Q: What chemical problem does this site on a bacterial ABM domain-containing protein pose?

A: It is a mostly helical surface where nonpolar side chains lie among glutamates and arginines. A binder has to fit against both, and covering a charged group means taking water away from it.

Q: Here is the target: MDHVLIIHSVRDYAAWKQVFDEAAALRRRAGELSYQLLRDEHDANRVVHFSRWTSLAEARAFFESPGLEEIRRRAGVEAPEFNYLHGLEQGTL

And here is the starting minibinder, 69 residues long: MIDEIIEILEELAEIAKERGDKSAYKVIVYYLKRLREYRKKGANSKRAEIFLEQVRFFIREYIRQIESQ

Co-folded model of the target and the binder:
Amino acid sequence: MDHVLIIHSVRDYAAWKQVFDEAAALRRRAGELSYQLLRDEHDANRVVHFSRWTSLAEARAFFESPGLEEIRRRAGVEAPEFNYLHGLEQGTL
Amino acid sequence: MIDEIIEILEELAEIAKERGDKSAYKVIVYYLKRLREYRKKGANSKRAEIFLEQVRFFIREYIRQIESQ
């Protein structure tokens, strides 16, 4: 199972979240199957988007598109880190 | 309805230029180039459809931002 881990700071969580939610249908069409949205324990504006994707190639094309890059910048995203991950194991304890 | 999207982007390109919004202008010009290529080829694949949805999303967000200022 392929995953994408995105870590970034946002200047205004509520404003960023509105854009994030409005992109949900588009992400589904592009290949995002599910996601977790998390934040740093101490910095509420350091946000983690961990998602499962049909294909890393499609996820990369989606997240690295010039238009989405500009939308993220205008939404207050700072220093985004993108990690494209192949699954090794998933378990429950 | 690629022609309608192109017309909207042409108007937004002028707005971005008047506002001095160089980064938005560059994205709009990129989208116009890609859309004109799709139109010339008559492209109607799933990839082309997702691209059009990305362009529509950008247009909506840019207009919303401009109107909120």
């Amino acid at each position: 199972m392929d995953h994408v881990l995105i870590i970034h700071s946002v200047r205004d969580y509520a404003a960023w979240k509105q854009v994030f939610d409005e992109a949900a249908a588009l992400r589904r069409r592009a290949g995002e199957l599910s996601y977790q949205l998390l934040r740093d324990e101490h910095d509420a504006n350091r946000v983690v988007h961990f998602s499962r994707w049909t294909s890393l190639a499609e996820a990369r094309a989606f997240f690295e598109s010039p238009g989405l890059e500009e939308i993220r910048r205008r939404a207050g995203v700072e220093a985004p880190e993108f990690n494209y991950l192949h699954g090794l194991e998933q378990g429950t304890l | 309805m690629i022609d309608e999207i192109i017309e909207i982007l042409e108007e937004l390109a002028e707005i971005a230029k008047e506002r001095g919004d160089k980064s938005a202008y560059k994205v709009i010009v990129y989208y116009l180039k890609r859309l004109r290529e799709y139109r010339k080829k008559g492209a109607n694949s799933k990839r082309a459809e997702i691209f059009l949805e990305q362009v529509r999303f950008f247009i909506r967000e840019y207009i919303r931002q401009i109107e909120s200022q």

How do they meet?

A: The binder's second helix lies along target Pro66, Gly67 and Glu70, while its third crosses target Leu26 and Ile71 and reaches Glu22, Arg29 and Arg74. Every structure here, and every gain, loss or tie, is computed rather than measured.

Q: Each step starts from the best design so far, and only gains are carried forward. What happens to binding if we go with I50V?

A: Nothing really; predicted binding is roughly unchanged. Ile50, in the binder's third helix, only grazes target Leu26, Arg29 and Ala30. The shorter valine settles against Ala30, with no evident benefit.

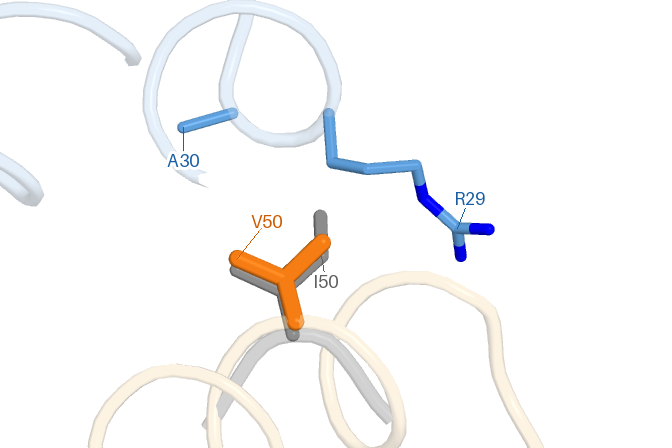
I50V beside target Arg29 and Ala30, with the old side chain gray, the new one orange and target residues blue. Each close-up shows one of several predicted models, with close polar atoms joined by dashes; some don't hold up in repeat predictions, and the text doesn't count them.

Q: How does the R64Y variant bind compared with the best design so far?

A: It is predicted to bind about as well. Binder Arg64, in the third helix, forms a salt bridge with target Glu22, which tyrosine merely brushes. That suggests the bridge adds little.

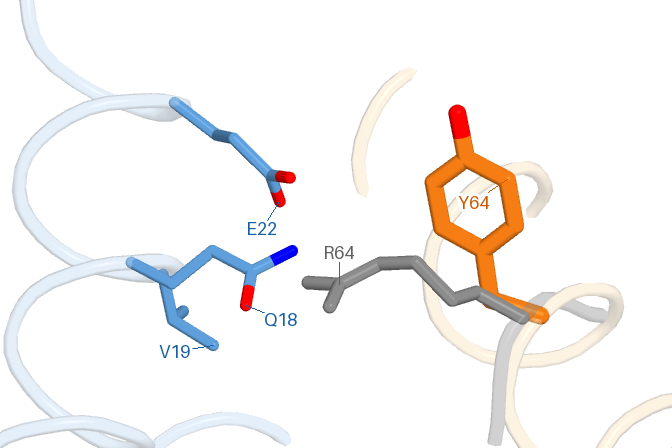
R64Y with target Gln18, Val19 and Glu22.

Q: Assume A24L is introduced. Is binding predicted to drop?

A: Yes, it is predicted to drop. Ala24, in the binder's second helix, hardly meets target Glu70 and Arg74, and leucine does no more, while binder Tyr62 loses its packing against Arg74. The added bulk may disturb this charged corner.

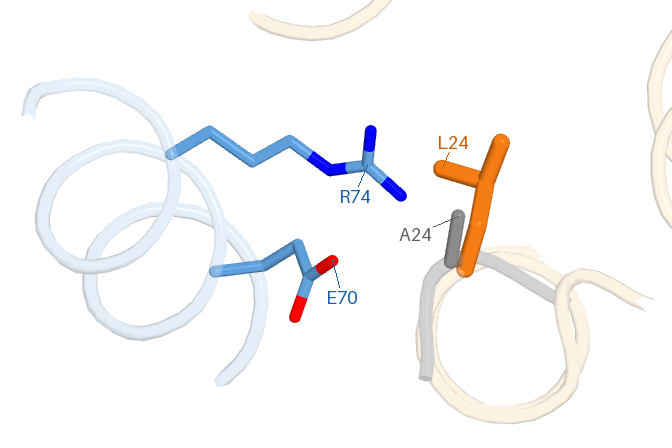
A24L with target Glu70 and Arg74.

Q: Is S23P likely to gain or lose affinity?

A: Likely neither; computed affinity holds. Binder Ser23, in the second helix, hydrogen-bonds to target Glu70 and Arg73, and proline has no hydroxyl to do so. Binder Phe58 and Tyr62 also lose packing against target Glu70 and Arg74 respectively, while binder Val27 gains target Gly67. The contacts don't explain why this comes out even.

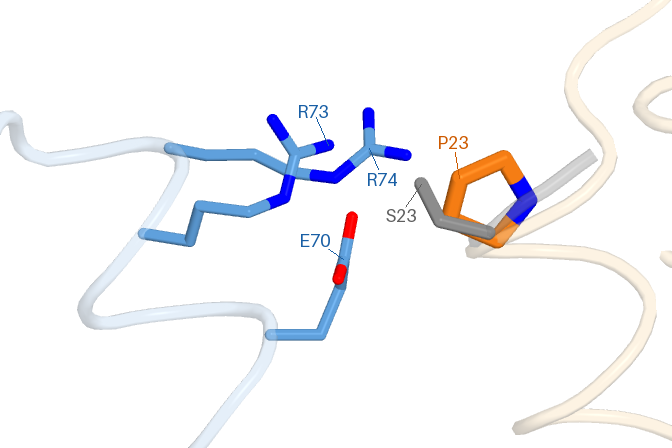
S23P near target Glu70, Arg73 and Arg74.

Q: After R64D, does the binder hold the target more or less avidly?

A: Apparently neither; modelled binding looks unchanged. Aspartate gives up the bridge to target Glu22 and finds no lasting partner. Even charge reversal is tolerated at binder position 64, again implying a dispensable bridge.

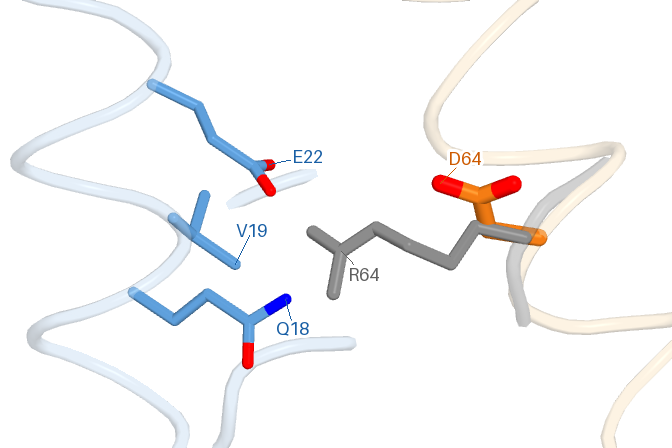
R64D with target Gln18, Val19 and Glu22.

Q: Rank A24K against the best design so far: which binds more strongly?

A: The best design so far is predicted to be stronger. Unlike alanine, lysine lies against target Glu70 and forms a salt bridge with it. However, target Arg74 loses both its bridge to binder Asp21 and its packing with binder Tyr62, so the new pair seems to cost more than it brings.

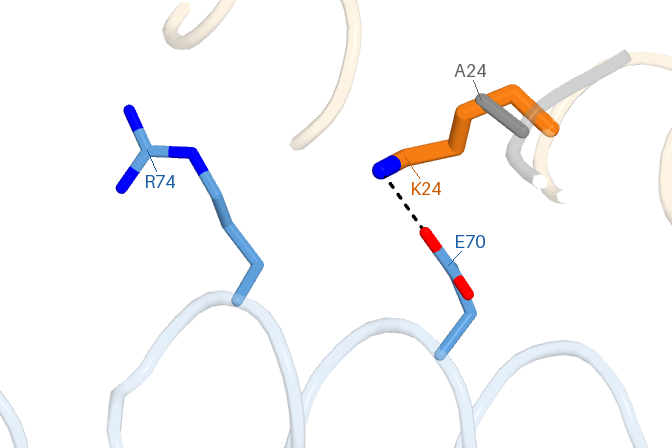
A24K beside target Glu70 and Arg74.

Q: What happens if we go with S23Y?

A: Predicted binding gets weaker. Tyrosine skims target Glu70 and Arg73 without serine's hydrogen bonds. Binder Asp21 loses its bridge to target Arg74, though it also escapes Glu70's like charge; binder Val27 leaves Glu70, and binder Arg19 comes near the similarly positive Arg74. Since proline drops the same hydrogen bonds harmlessly, these wider shifts are the likelier cause.

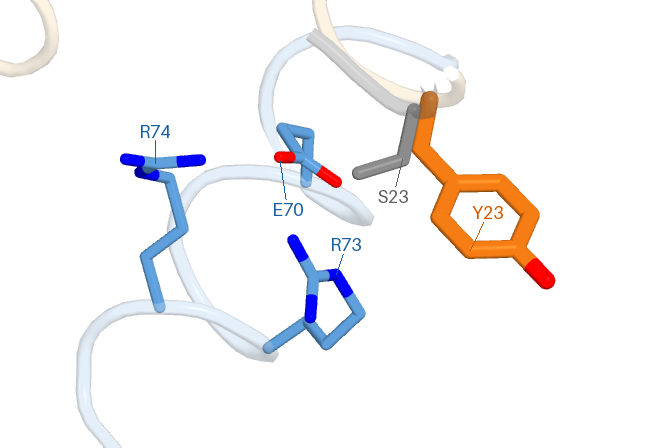
S23Y near target Glu70, Arg73 and Arg74.

Q: Describe how the E61F variant binds compared with the best design so far.

A: It is predicted to bind far more tightly, and E61F is carried forward. Glu61, in the binder's third helix, rests on target Ile71 with its negative charge close to target Glu22. Phenylalanine packs against both Ile71 and target Arg74, which gains a hydrogen bond from binder Ser23 and loses its packing with binder Tyr62. The gain plausibly comes from removing repulsion and covering nonpolar surface with a ring, which also suits arginine's flat, charged end.

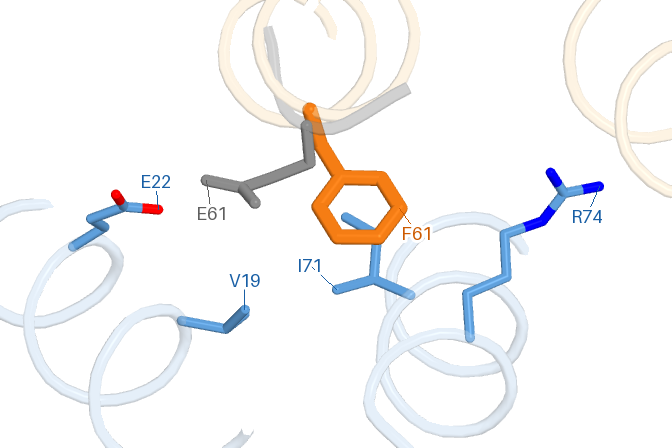
E61F among target Val19, Glu22, Ile71 and Arg74.

Q: Suppose Q54E is introduced. Is binding predicted to drop?

A: No, it's predicted to rise, so Q54E joins E61F. Binder Gln54, in the third helix, leans on target Leu26. Glutamate keeps that contact, adds target Leu68 and hydrogen-bonds to Ser65 in a target loop, while binder Phe61 now reaches target Val19. A carboxylate is a good acceptor for serine's hydroxyl, and may help seat the helix.

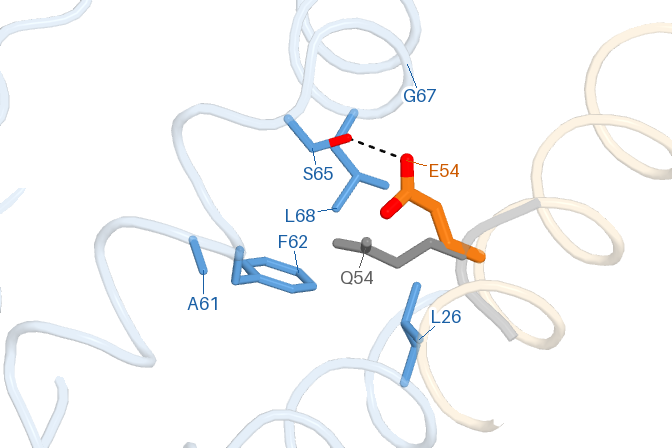
Q54E among target Leu26, Ala61, Phe62, Ser65, Gly67 and Leu68.

Q: Assess whether S23T is likely to gain or lose affinity.

A: Predicted affinity probably holds. Threonine retains a hydroxyl and the same hydrogen bonds to target Glu70, Arg73 and Arg74, and its extra methyl seems to fit.

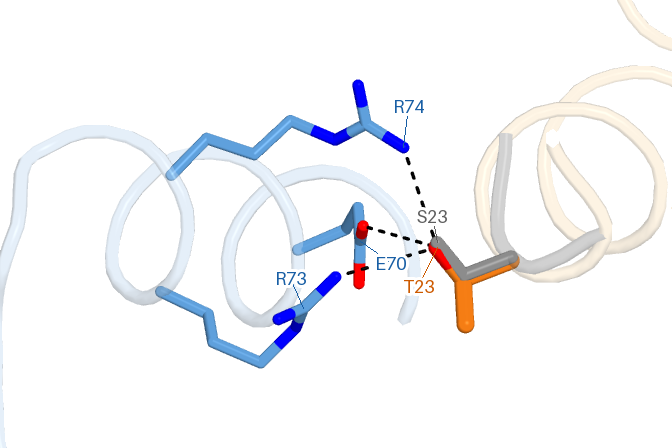
S23T near target Glu70, Arg73 and Arg74.

Q: After V27Y, is binding more or less avid?

A: Far less avid, according to the prediction. Val27, in the binder's second helix, sits against target Gly67 and Glu70. Tyrosine keeps both and adds target Pro66. Elsewhere, binder Lys46 bridges to target Glu58, and binder Glu53 and Phe57 gain target Leu26 and Leu68 respectively. These added contacts don't explain the loss; perhaps the ring is too bulky where the helices meet.

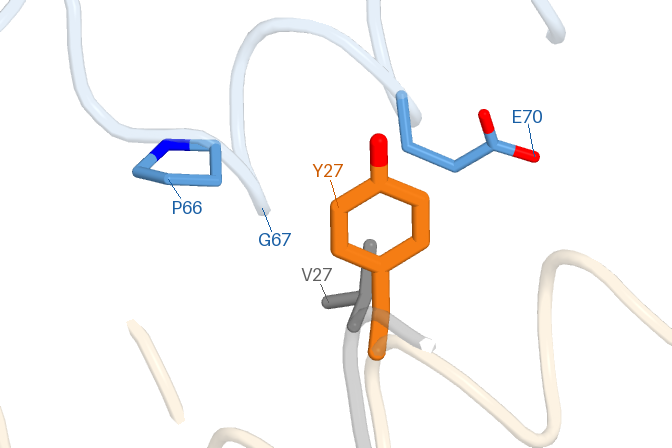
V27Y against target Pro66, Gly67 and Glu70.

Q: Which binds more strongly, E53Y or the best design so far?

A: Neither; they look equivalent in the prediction. Binder Glu53, in the third helix, lies along target Arg29 and pairs with its charge. Tyrosine instead covers target Ala25, Leu26 and Arg29, so broader packing may offset the lost bridge.

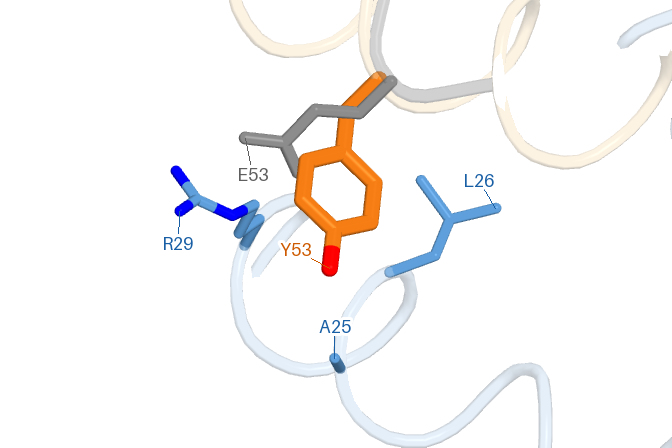
E53Y with target Ala25, Leu26 and Arg29.

Q: What happens to binding with K46N?

A: Little; it is computed to stay about the same. At this spot in the binder's third helix, lysine and asparagine both just brush target Arg29, leaving little to lose.

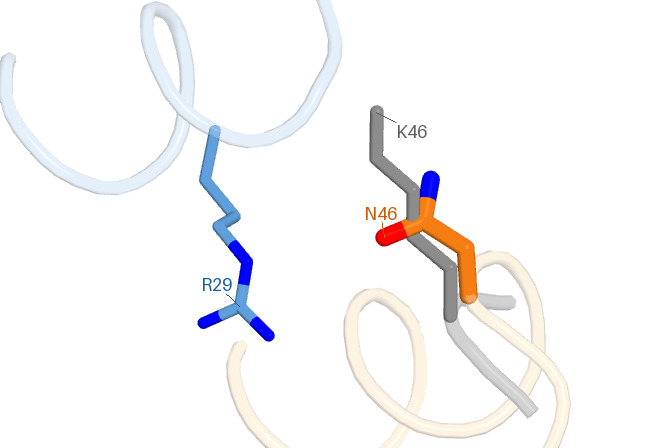
K46N near target Arg29.

Q: How does Y30S compare with the best design so far?

A: It is expected to bind much the same. Binder Tyr30, in the second helix, rests on target Pro66, whereas serine makes no persistent contact. Rings often pair well with proline, but this pairing appears optional.

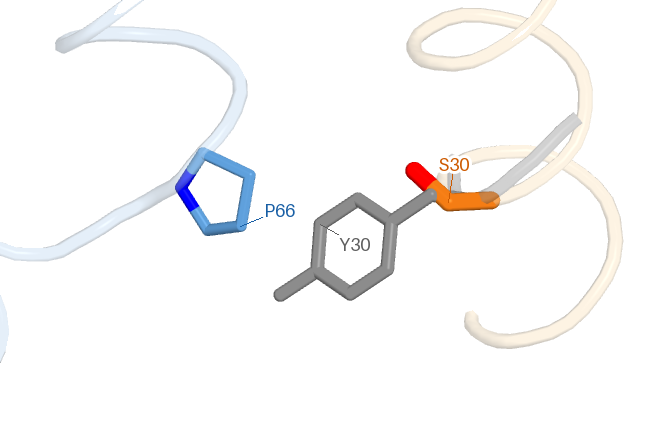
Y30S near target Pro66.

Q: Assume R56I is introduced. Does predicted binding drop?

A: No, it is predicted to stay level. Neither arginine nor isoleucine keeps contact with the target from this position in the binder's third helix, which probably explains the indifference.

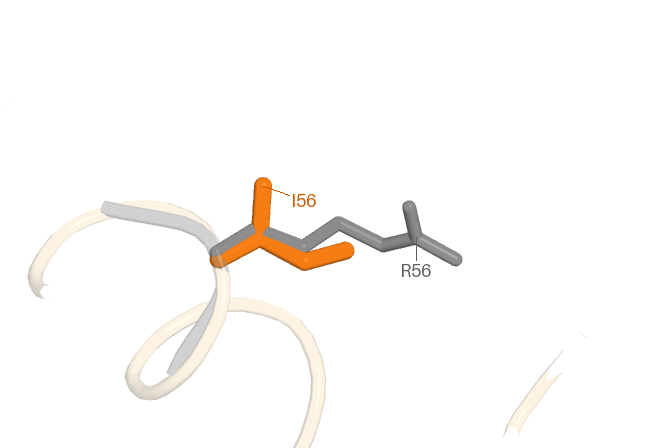
R56I, with no target residue near enough to draw.

Q: Is Q65E likely to gain or lose affinity?

A: Likely neither, by the prediction. Binder Gln65, in the third helix, hydrogen-bonds to target Arg74, and glutamate turns that into a salt bridge. The cost of stripping water from a charge may cancel the added attraction.

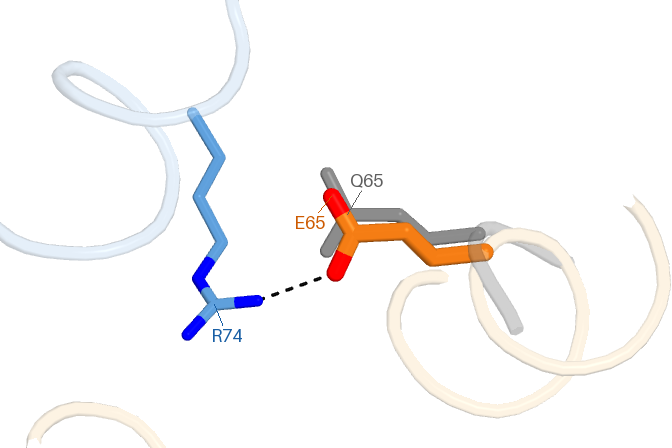
Q65E beside target Arg74.

Q: After E49K, does the binder bind more or less avidly?

A: Apparently neither; computed binding looks unchanged. Binder Glu49, in the third helix, bridges to target Arg29, which lysine scarcely meets. Binder Glu53 also pairs with that arginine, perhaps making this bridge redundant.

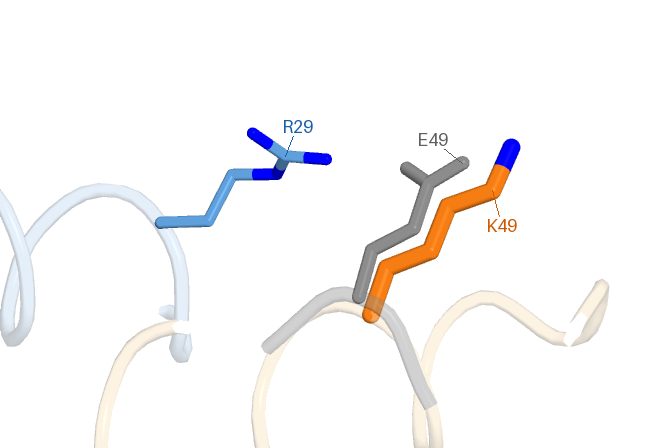
E49K beside target Arg29.

Q: Rank F57I against the best design so far.

A: The best design so far has the stronger predicted binding. Phe57, in the binder's third helix, spans target Glu22, Ala23, Leu26 and Ile71; isoleucine keeps only Ala23 and Leu26. Binder Ile50 comes off target Ala30 and binder Glu54 off Leu26, although binder Glu53 picks up Leu26. The ring's reach across the site seems to matter.

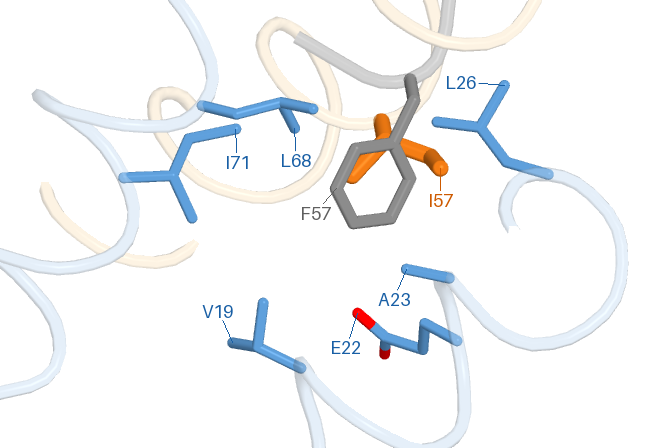
F57I among target Val19, Glu22, Ala23, Leu26, Leu68 and Ile71.

Q: What happens to binding if we go with A24D?

A: It is predicted to weaken. Where alanine makes only glancing contact, aspartate bridges to target Arg74 but sits near the like charge of target Glu70. Arg74 also loses its links to binder Asp21 and Ser23. As with leucine and lysine, a larger residue here appears to unsettle that arginine's other partners.

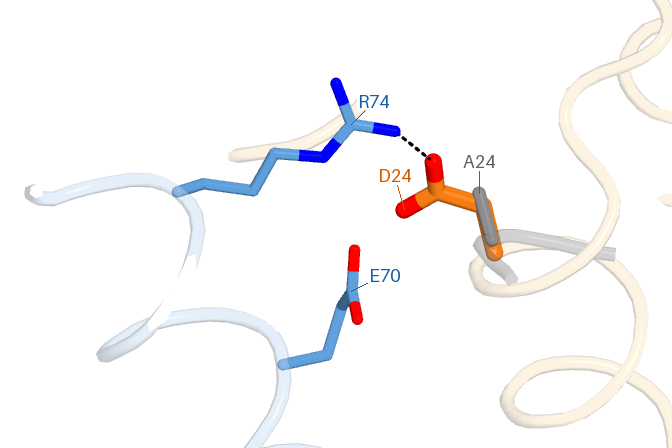
A24D with target Glu70 and Arg74.

Q: Which design comes out best overall?

A: The Q54E/E61F design, which is predicted to bind far better than the start and has a confidently modelled interface. Its sequence is: MIDEIIEILEELAEIAKERGDKSAYKVIVYYLKRLREYRKKGANSKRAEIFLEEVRFFIRFYIRQIESQ

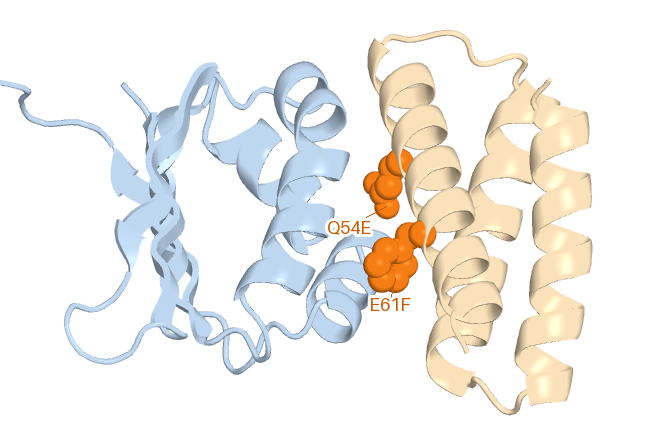
The whole complex, with the target pale blue, the binder pale orange and the Q54E/E61F side chains as orange spheres.

Q: So what does this target want from a binder?

A: The predictions favor aromatic rings at binder positions 57 and 61, together covering target Val19, Ala23, Leu26 and Ile71, with binder Phe58 alongside on Ile71. They also favor glutamate at binder position 54, within hydrogen-bonding reach of target Ser65.

On the binder's second helix they favor compact residues: alanine at 24, valine at 27, and serine or threonine at 23, where proline is also tolerated in the starting design. Binder positions 30, 46, 49, 50, 53, 56, 64 and 65 each accept the substitutions tried, including several that make or break a salt bridge.

They argue against tyrosine at binder position 23 and especially 27, isoleucine in place of the ring at 57, an acid at 61 beside target Glu22, and larger residues at binder position 24 that disturb the contacts around target Arg74.